Redesigning a minibinder against a Deinococcus GIY-YIG nuclease family protein

The target was a GIY-YIG nuclease family protein from Deinococcus, or possibly one domain of it.

Target sequence: MTQKYKGFTPVMGIWIIRNHKNGKVLLGANEHVQGKLNAHQFQLKMGSHMVKALQQDWNAQSPEDFTFEVLDVLEPDPAKGEHYDYRDDLKDLEALWLEQLQPYEPVGYHRKRK

Starting minibinder, 63 residues: MYTDEEYIAMAEAILEEMREAGVSVIRFVSTLPPEERRIFLRGLHARAKARGELDDDDEDLNQ

The site lay mainly along the target's helical stretch from Asp88 to Gln100, where Ala95, Leu96, Trp97 and Leu98 sat among charged neighbors. It extended to loop residues Tyr104, Lys112 and Arg113. All structures here were predicted, and every binding outcome was computed from them rather than measured.

1. The first design was L15M/I26V/R47L. The binder's Leu15 had rested against target Glu99, Ile26 had contacted Leu96, Trp97 and Gln100, and Arg47 had formed a salt bridge with Glu99. For predicted binding, the combination was very harmful, and the starting design remained the running best. Met15 and Val26 kept the same partners, but Leu47 made no lasting contact. The lost salt bridge was the likeliest cause, although the replacements were not separated.

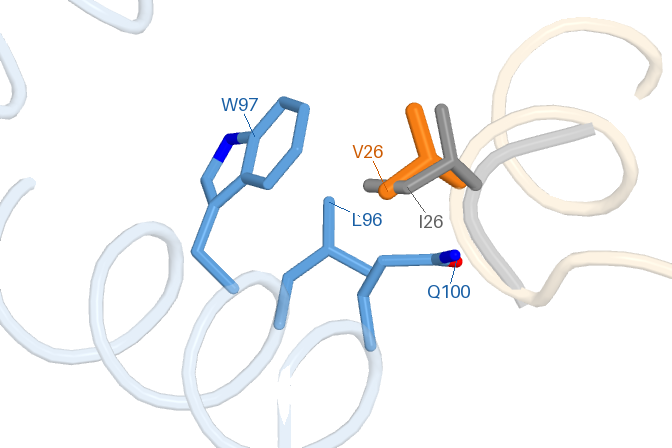
I26V beside target Leu96, Trp97 and Gln100, with the old side chain gray, the new one orange and target residues blue. Throughout, dashed lines are the polar contacts of just the one model drawn; a bond that most other predictions lack is treated as absent in the text.

2. In I26V/A46L/L54M, Ile26 was shortened again, Ala46 had no regular target contact, and the binder's loop residue Leu54 had lain against target Lys91, Glu94, Ala95 and Leu98. With these adopted, the target was predicted to be held more tightly, making this the running best. Val26 and Met54 kept their partners, Leu46 stayed off the target, and binder Asp55 lost a backbone hydrogen bond to Lys91. Flexible methionine may have fitted its patch better, but no single replacement could be credited.

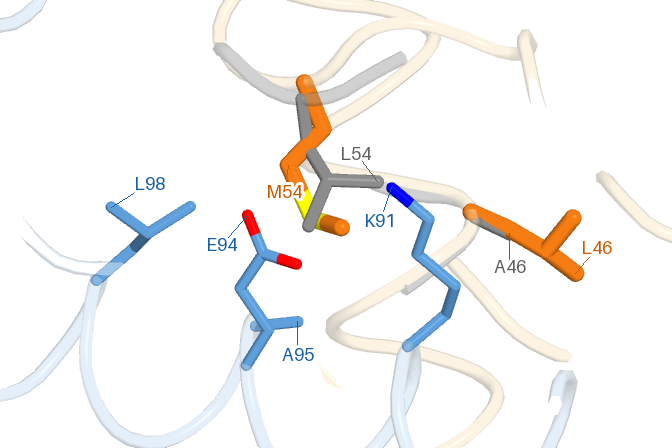
L54M and A46L, with target Lys91, Glu94, Ala95 and Leu98.

3. I14Y changed an isoleucine in the binder's first helix that had no consistent contact with the target. The model expected binding to rise, and Tyr14 was carried forward in the running best. The tyrosine did not engage the target either, so contacts did not explain the gain. It may have helped the binder's own helices settle together.

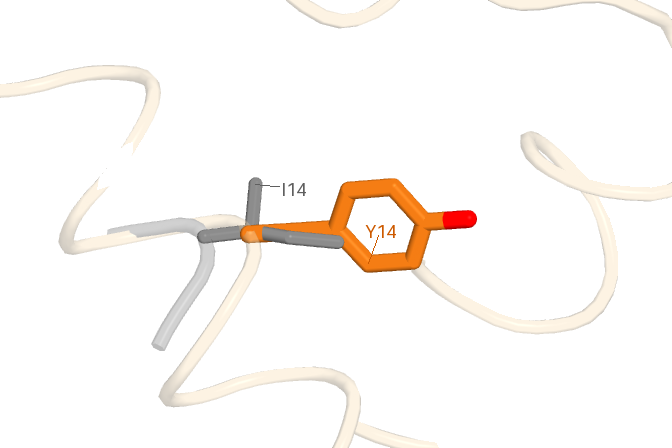
I14Y, with no target residue near enough to draw.

4. Next came V29E/L41E/L61W. Binder Val29 and Leu41 had both pressed against target Leu96, Leu41 had also reached Asp92, and Leu61 had grazed Asn30. This binder plausibly bound far worse, according to the prediction, and was dropped. No reliable pose emerged. Burying carboxylates against a leucine, near acidic Asp92, was probably costly, though the bulky tryptophan could have contributed.

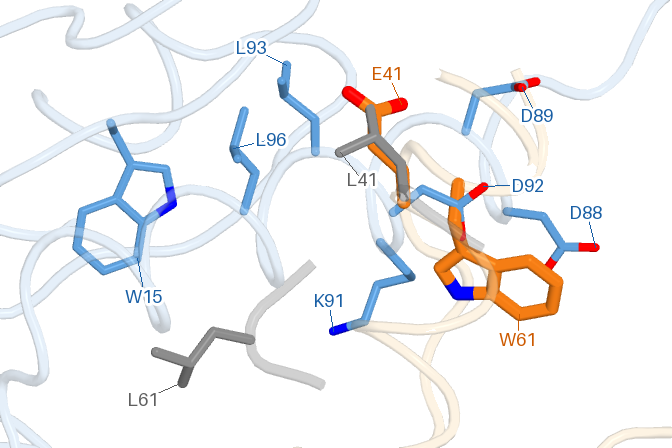
L61W and L41E overlaid on the earlier pose, with target residues including Asp88, Lys91, Asp92 and Leu96.

5. E53W replaced a binder loop glutamate that had touched target Tyr104, paired with Lys112 and sat near the like charge of Glu99. Computed affinity held about level, so the running best stood. Trp53 still contacted Tyr104 and Lys112 and gained a backbone hydrogen bond to Tyr104. Losing the salt bridge may have been offset by that bond and by less repulsion.

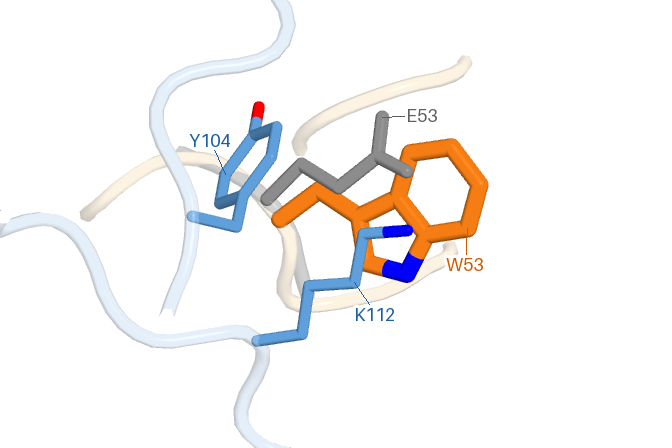
E53W with target Tyr104 and Lys112.

6. In V25N/R47H/N62T, binder Val25 had nestled against target Leu96, Glu99 and Gln100, with a backbone hydrogen bond to Gln100. Arg47 had paired with Glu99, and Asn62 had brushed Asn30 and Lys91. The set was severely damaging to modelled binding and was discarded. The binder could not be placed with confidence. A polar amide on the greasy patch and a shorter, mostly neutral histidine opposite Glu99 were both reasonable suspects.

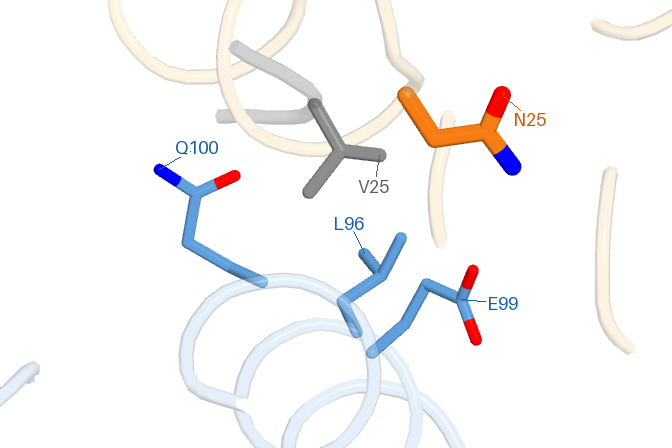
V25N with target Leu96, Glu99 and Gln100.

7. H45R changed a histidine in the binder's third helix that had leaned on target Lys91 and Asp92 and hydrogen-bonded to Asp92. The prediction had the target held more weakly, and His45 stayed. Arg45 did form salt bridges with Asp88 and Asp92, but binder Arg42 lost its packing against Asp92. Compact histidine perhaps fitted without crowding its neighbor, something extra charge pairs could not make up for.

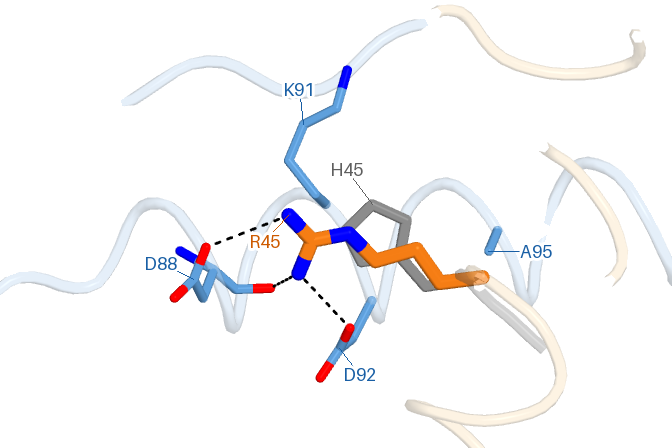
H45R with target Asp88, Lys91, Asp92 and Ala95.

8. R51V replaced an arginine in the binder's third helix whose only notable relation to the target was sitting near the like charge of Lys112. The model expected binding to fall sharply, and the replacement was rejected. No dependable pose remained, and the old contacts offered no explanation. Arg51 may have supported the binder's fold, or beta-branched valine may have suited the helix end poorly.

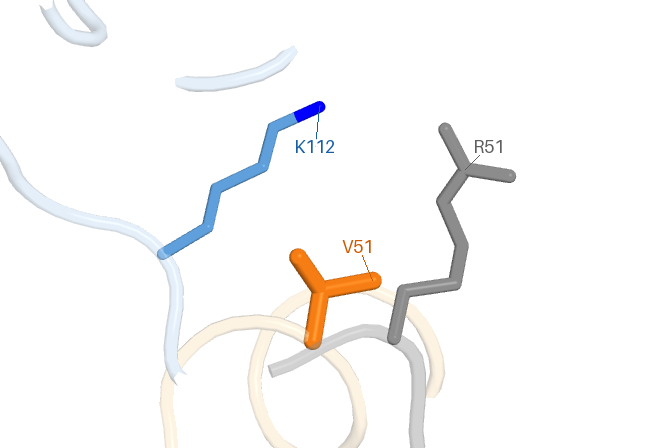
R51V overlaid on the earlier pose, with target Lys112.

9. N62R altered a residue in the binder's tail that had only skimmed target Asn30 and Lys91. Judging by the prediction, the binder plausibly bound about the same, leaving the running best unchanged. Arg62 found no stable partner, which suggested that this position contributed little. A salt bridge between binder Asp55 and target Arg113 appeared without evident benefit.

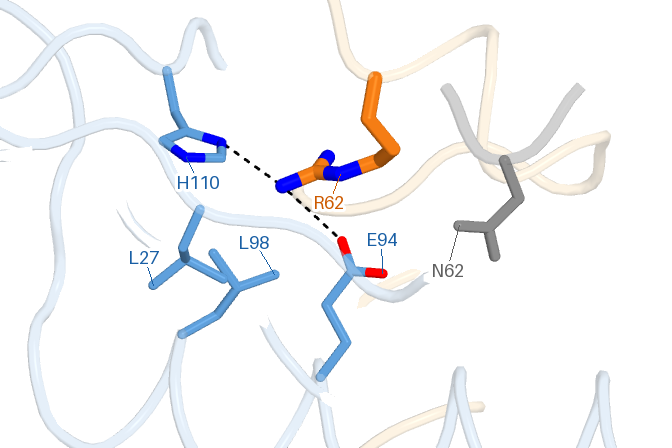
N62R with the old binder overlaid on the new pose, alongside target Leu27, Glu94, Leu98 and His110.

10. E53A returned to the binder glutamate that had contacted target Tyr104 and paired with Lys112 near Glu99. Predicted affinity stayed much the same, and Glu53 was retained. Like tryptophan, alanine touched Tyr104 and Lys112 and made the backbone hydrogen bond to Tyr104. With such different side chains tolerated, the loop's placement seemed to matter more than this residue's identity.

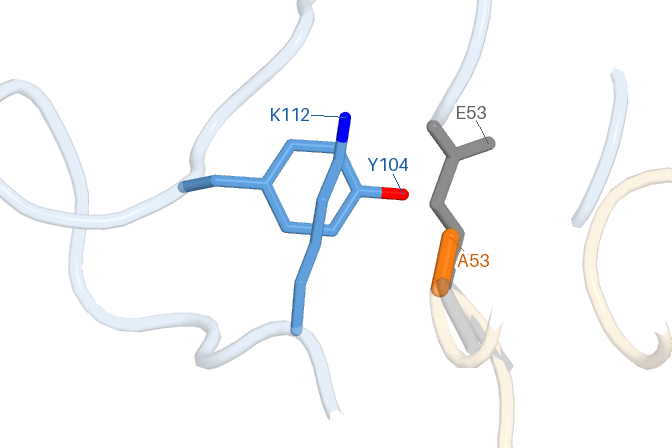
E53A with target Tyr104 and Lys112.

11. H45E/M54F/D60M changed the binder histidine at target Lys91 and Asp92, the methionine against Lys91, Glu94, Ala95 and Leu98, and an aspartate that had just reached Ala29. The effect on computed binding was strongly negative, and none was kept. The model found no trustworthy arrangement. Glu45 could have been repelled by Asp88 and Asp92, and a rigid ring might not have fitted at position 54, but the causes could not be separated.

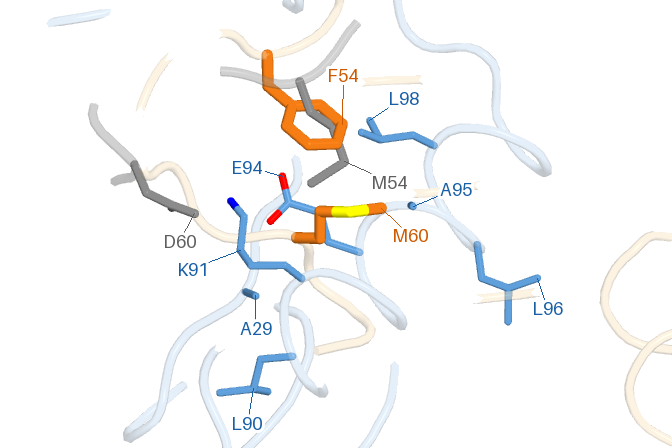
M54F and D60M overlaid on the earlier pose, with target residues including Ala29, Lys91, Glu94, Ala95 and Leu98.

12. S24E lengthened a binder loop residue that had lightly touched target Gln100. The target was expected to be held about equally tightly, so the running best stood. Glu24 lay against Gln100 and hydrogen-bonded to it. At the interface's edge, that bond probably gained little over bonding with water.

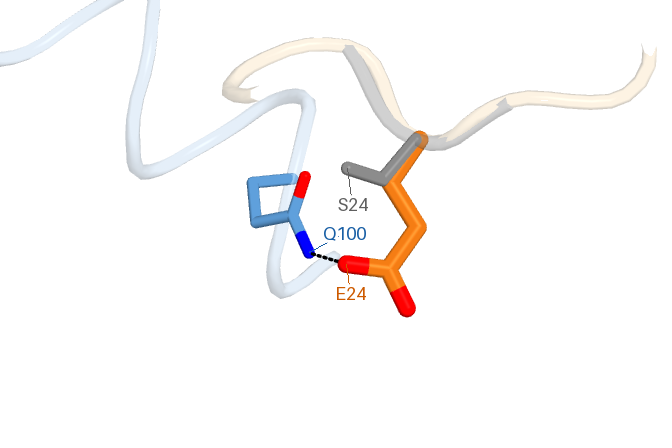
S24E with target Gln100.

13. L15K put a positive charge where the binder's leucine had rested against target Glu99. The model expected binding to hold, and Leu15 stayed. Lys15 formed a salt bridge with Glu99, while binder Glu53 gained a backbone hydrogen bond to Tyr104. The new charge pair may simply have balanced the lost packing.

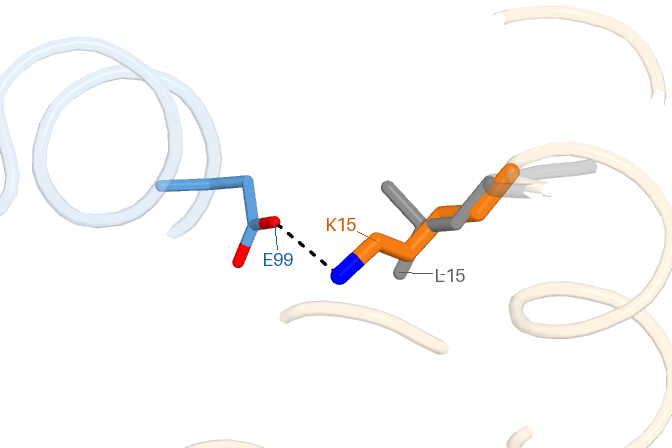
L15K with target Glu99.

14. In V26A/L44M/H45R, binder Val26 had contacted target Leu96, Trp97 and Gln100, Leu44 had touched Leu96, and His45 had engaged Lys91 and Asp92. The prediction suggested a far worse binder, which was set aside. Its position on the target was uncertain. H45R had already been unfavorable alone, and disturbing the packing around Leu96 probably deepened the loss.

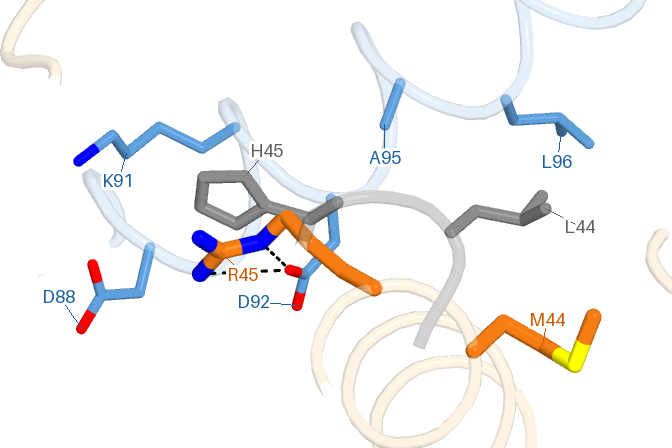
H45R and L44M with target Asp88, Lys91, Asp92, Ala95 and Leu96.

15. M54I replaced the binder methionine spanning target Lys91, Glu94, Ala95 and Leu98. As a result, modelled affinity decreased, and Met54 was kept. Ile54 no longer reached Lys91, and binder Leu41 lost contact with Asp92, although Asp55 gained bonds to Lys91 and Arg113. Leucine and methionine had both covered the whole patch, so branching next to the backbone probably fitted less well.

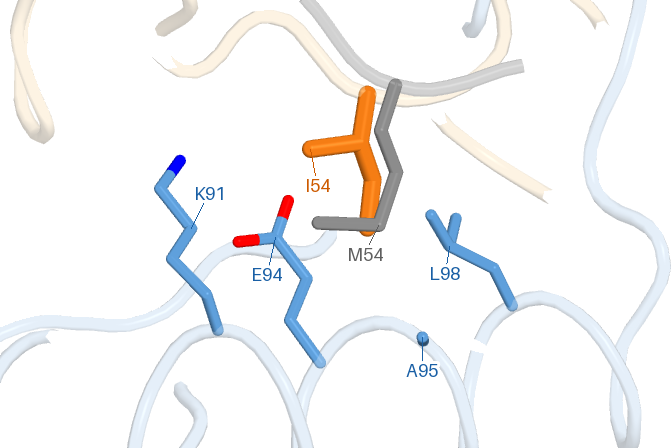
M54I with target Lys91, Glu94, Ala95 and Leu98.

16. R47K kept the charge of the binder arginine that had paired with target Glu99. It was harmful to predicted binding, and Arg47 remained. Lys47 held no persistent target contact. Arginine's longer reach and broad guanidinium group apparently mattered, consistent with the poor designs that carried leucine or histidine here.

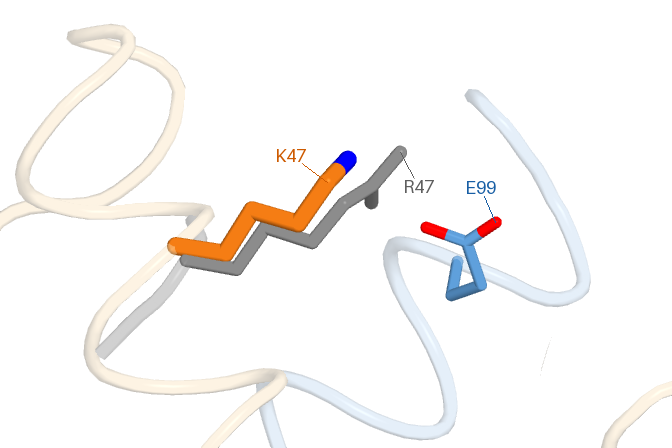
R47K with target Glu99.

The best design overall was design 3, carrying I14Y/I26V/A46L/L54M. It was predicted to bind far better than the start, with a confidently modelled interface.

Final sequence: MYTDEEYIAMAEAYLEEMREAGVSVVRFVSTLPPEERRIFLRGLHLRAKARGEMDDDDEDLNQ

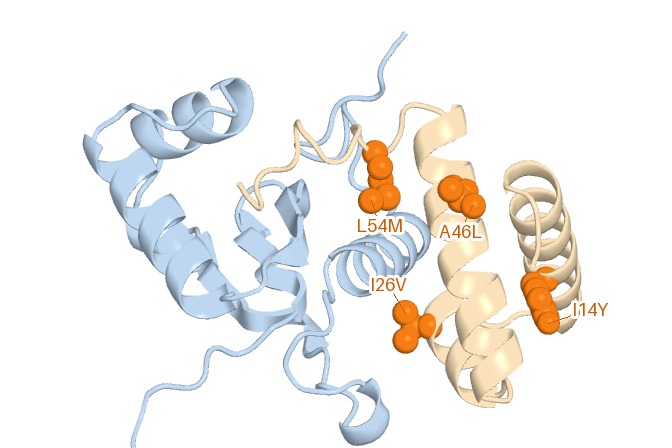
The final complex, with the target pale blue, the binder pale orange and side chains that differ from the start as orange spheres.

The predictions favored a nonpolar cluster around target Leu96, supplied by binder Val25, Val26, Val29, Leu41 and Leu44. Designs that made it polar or cut it back to alanine fared badly, though always alongside other replacements. Around that core, they favored arginine over lysine at binder position 47 for target Glu99, histidine over arginine at 45 for Asp92, and methionine over isoleucine at 54 for the patch from Lys91 to Leu98. Tyr14 and Arg51 were worth keeping, although their contacts did not show why.

Binder positions 15, 24, 53 and 62 tolerated the single replacements tried, and new polar contacts there brought no clear predicted gain. The main things to avoid were acids facing target Leu96 or Asp92, loss of the arginine bridge to Glu99, and trading a close fit for extra salt bridges.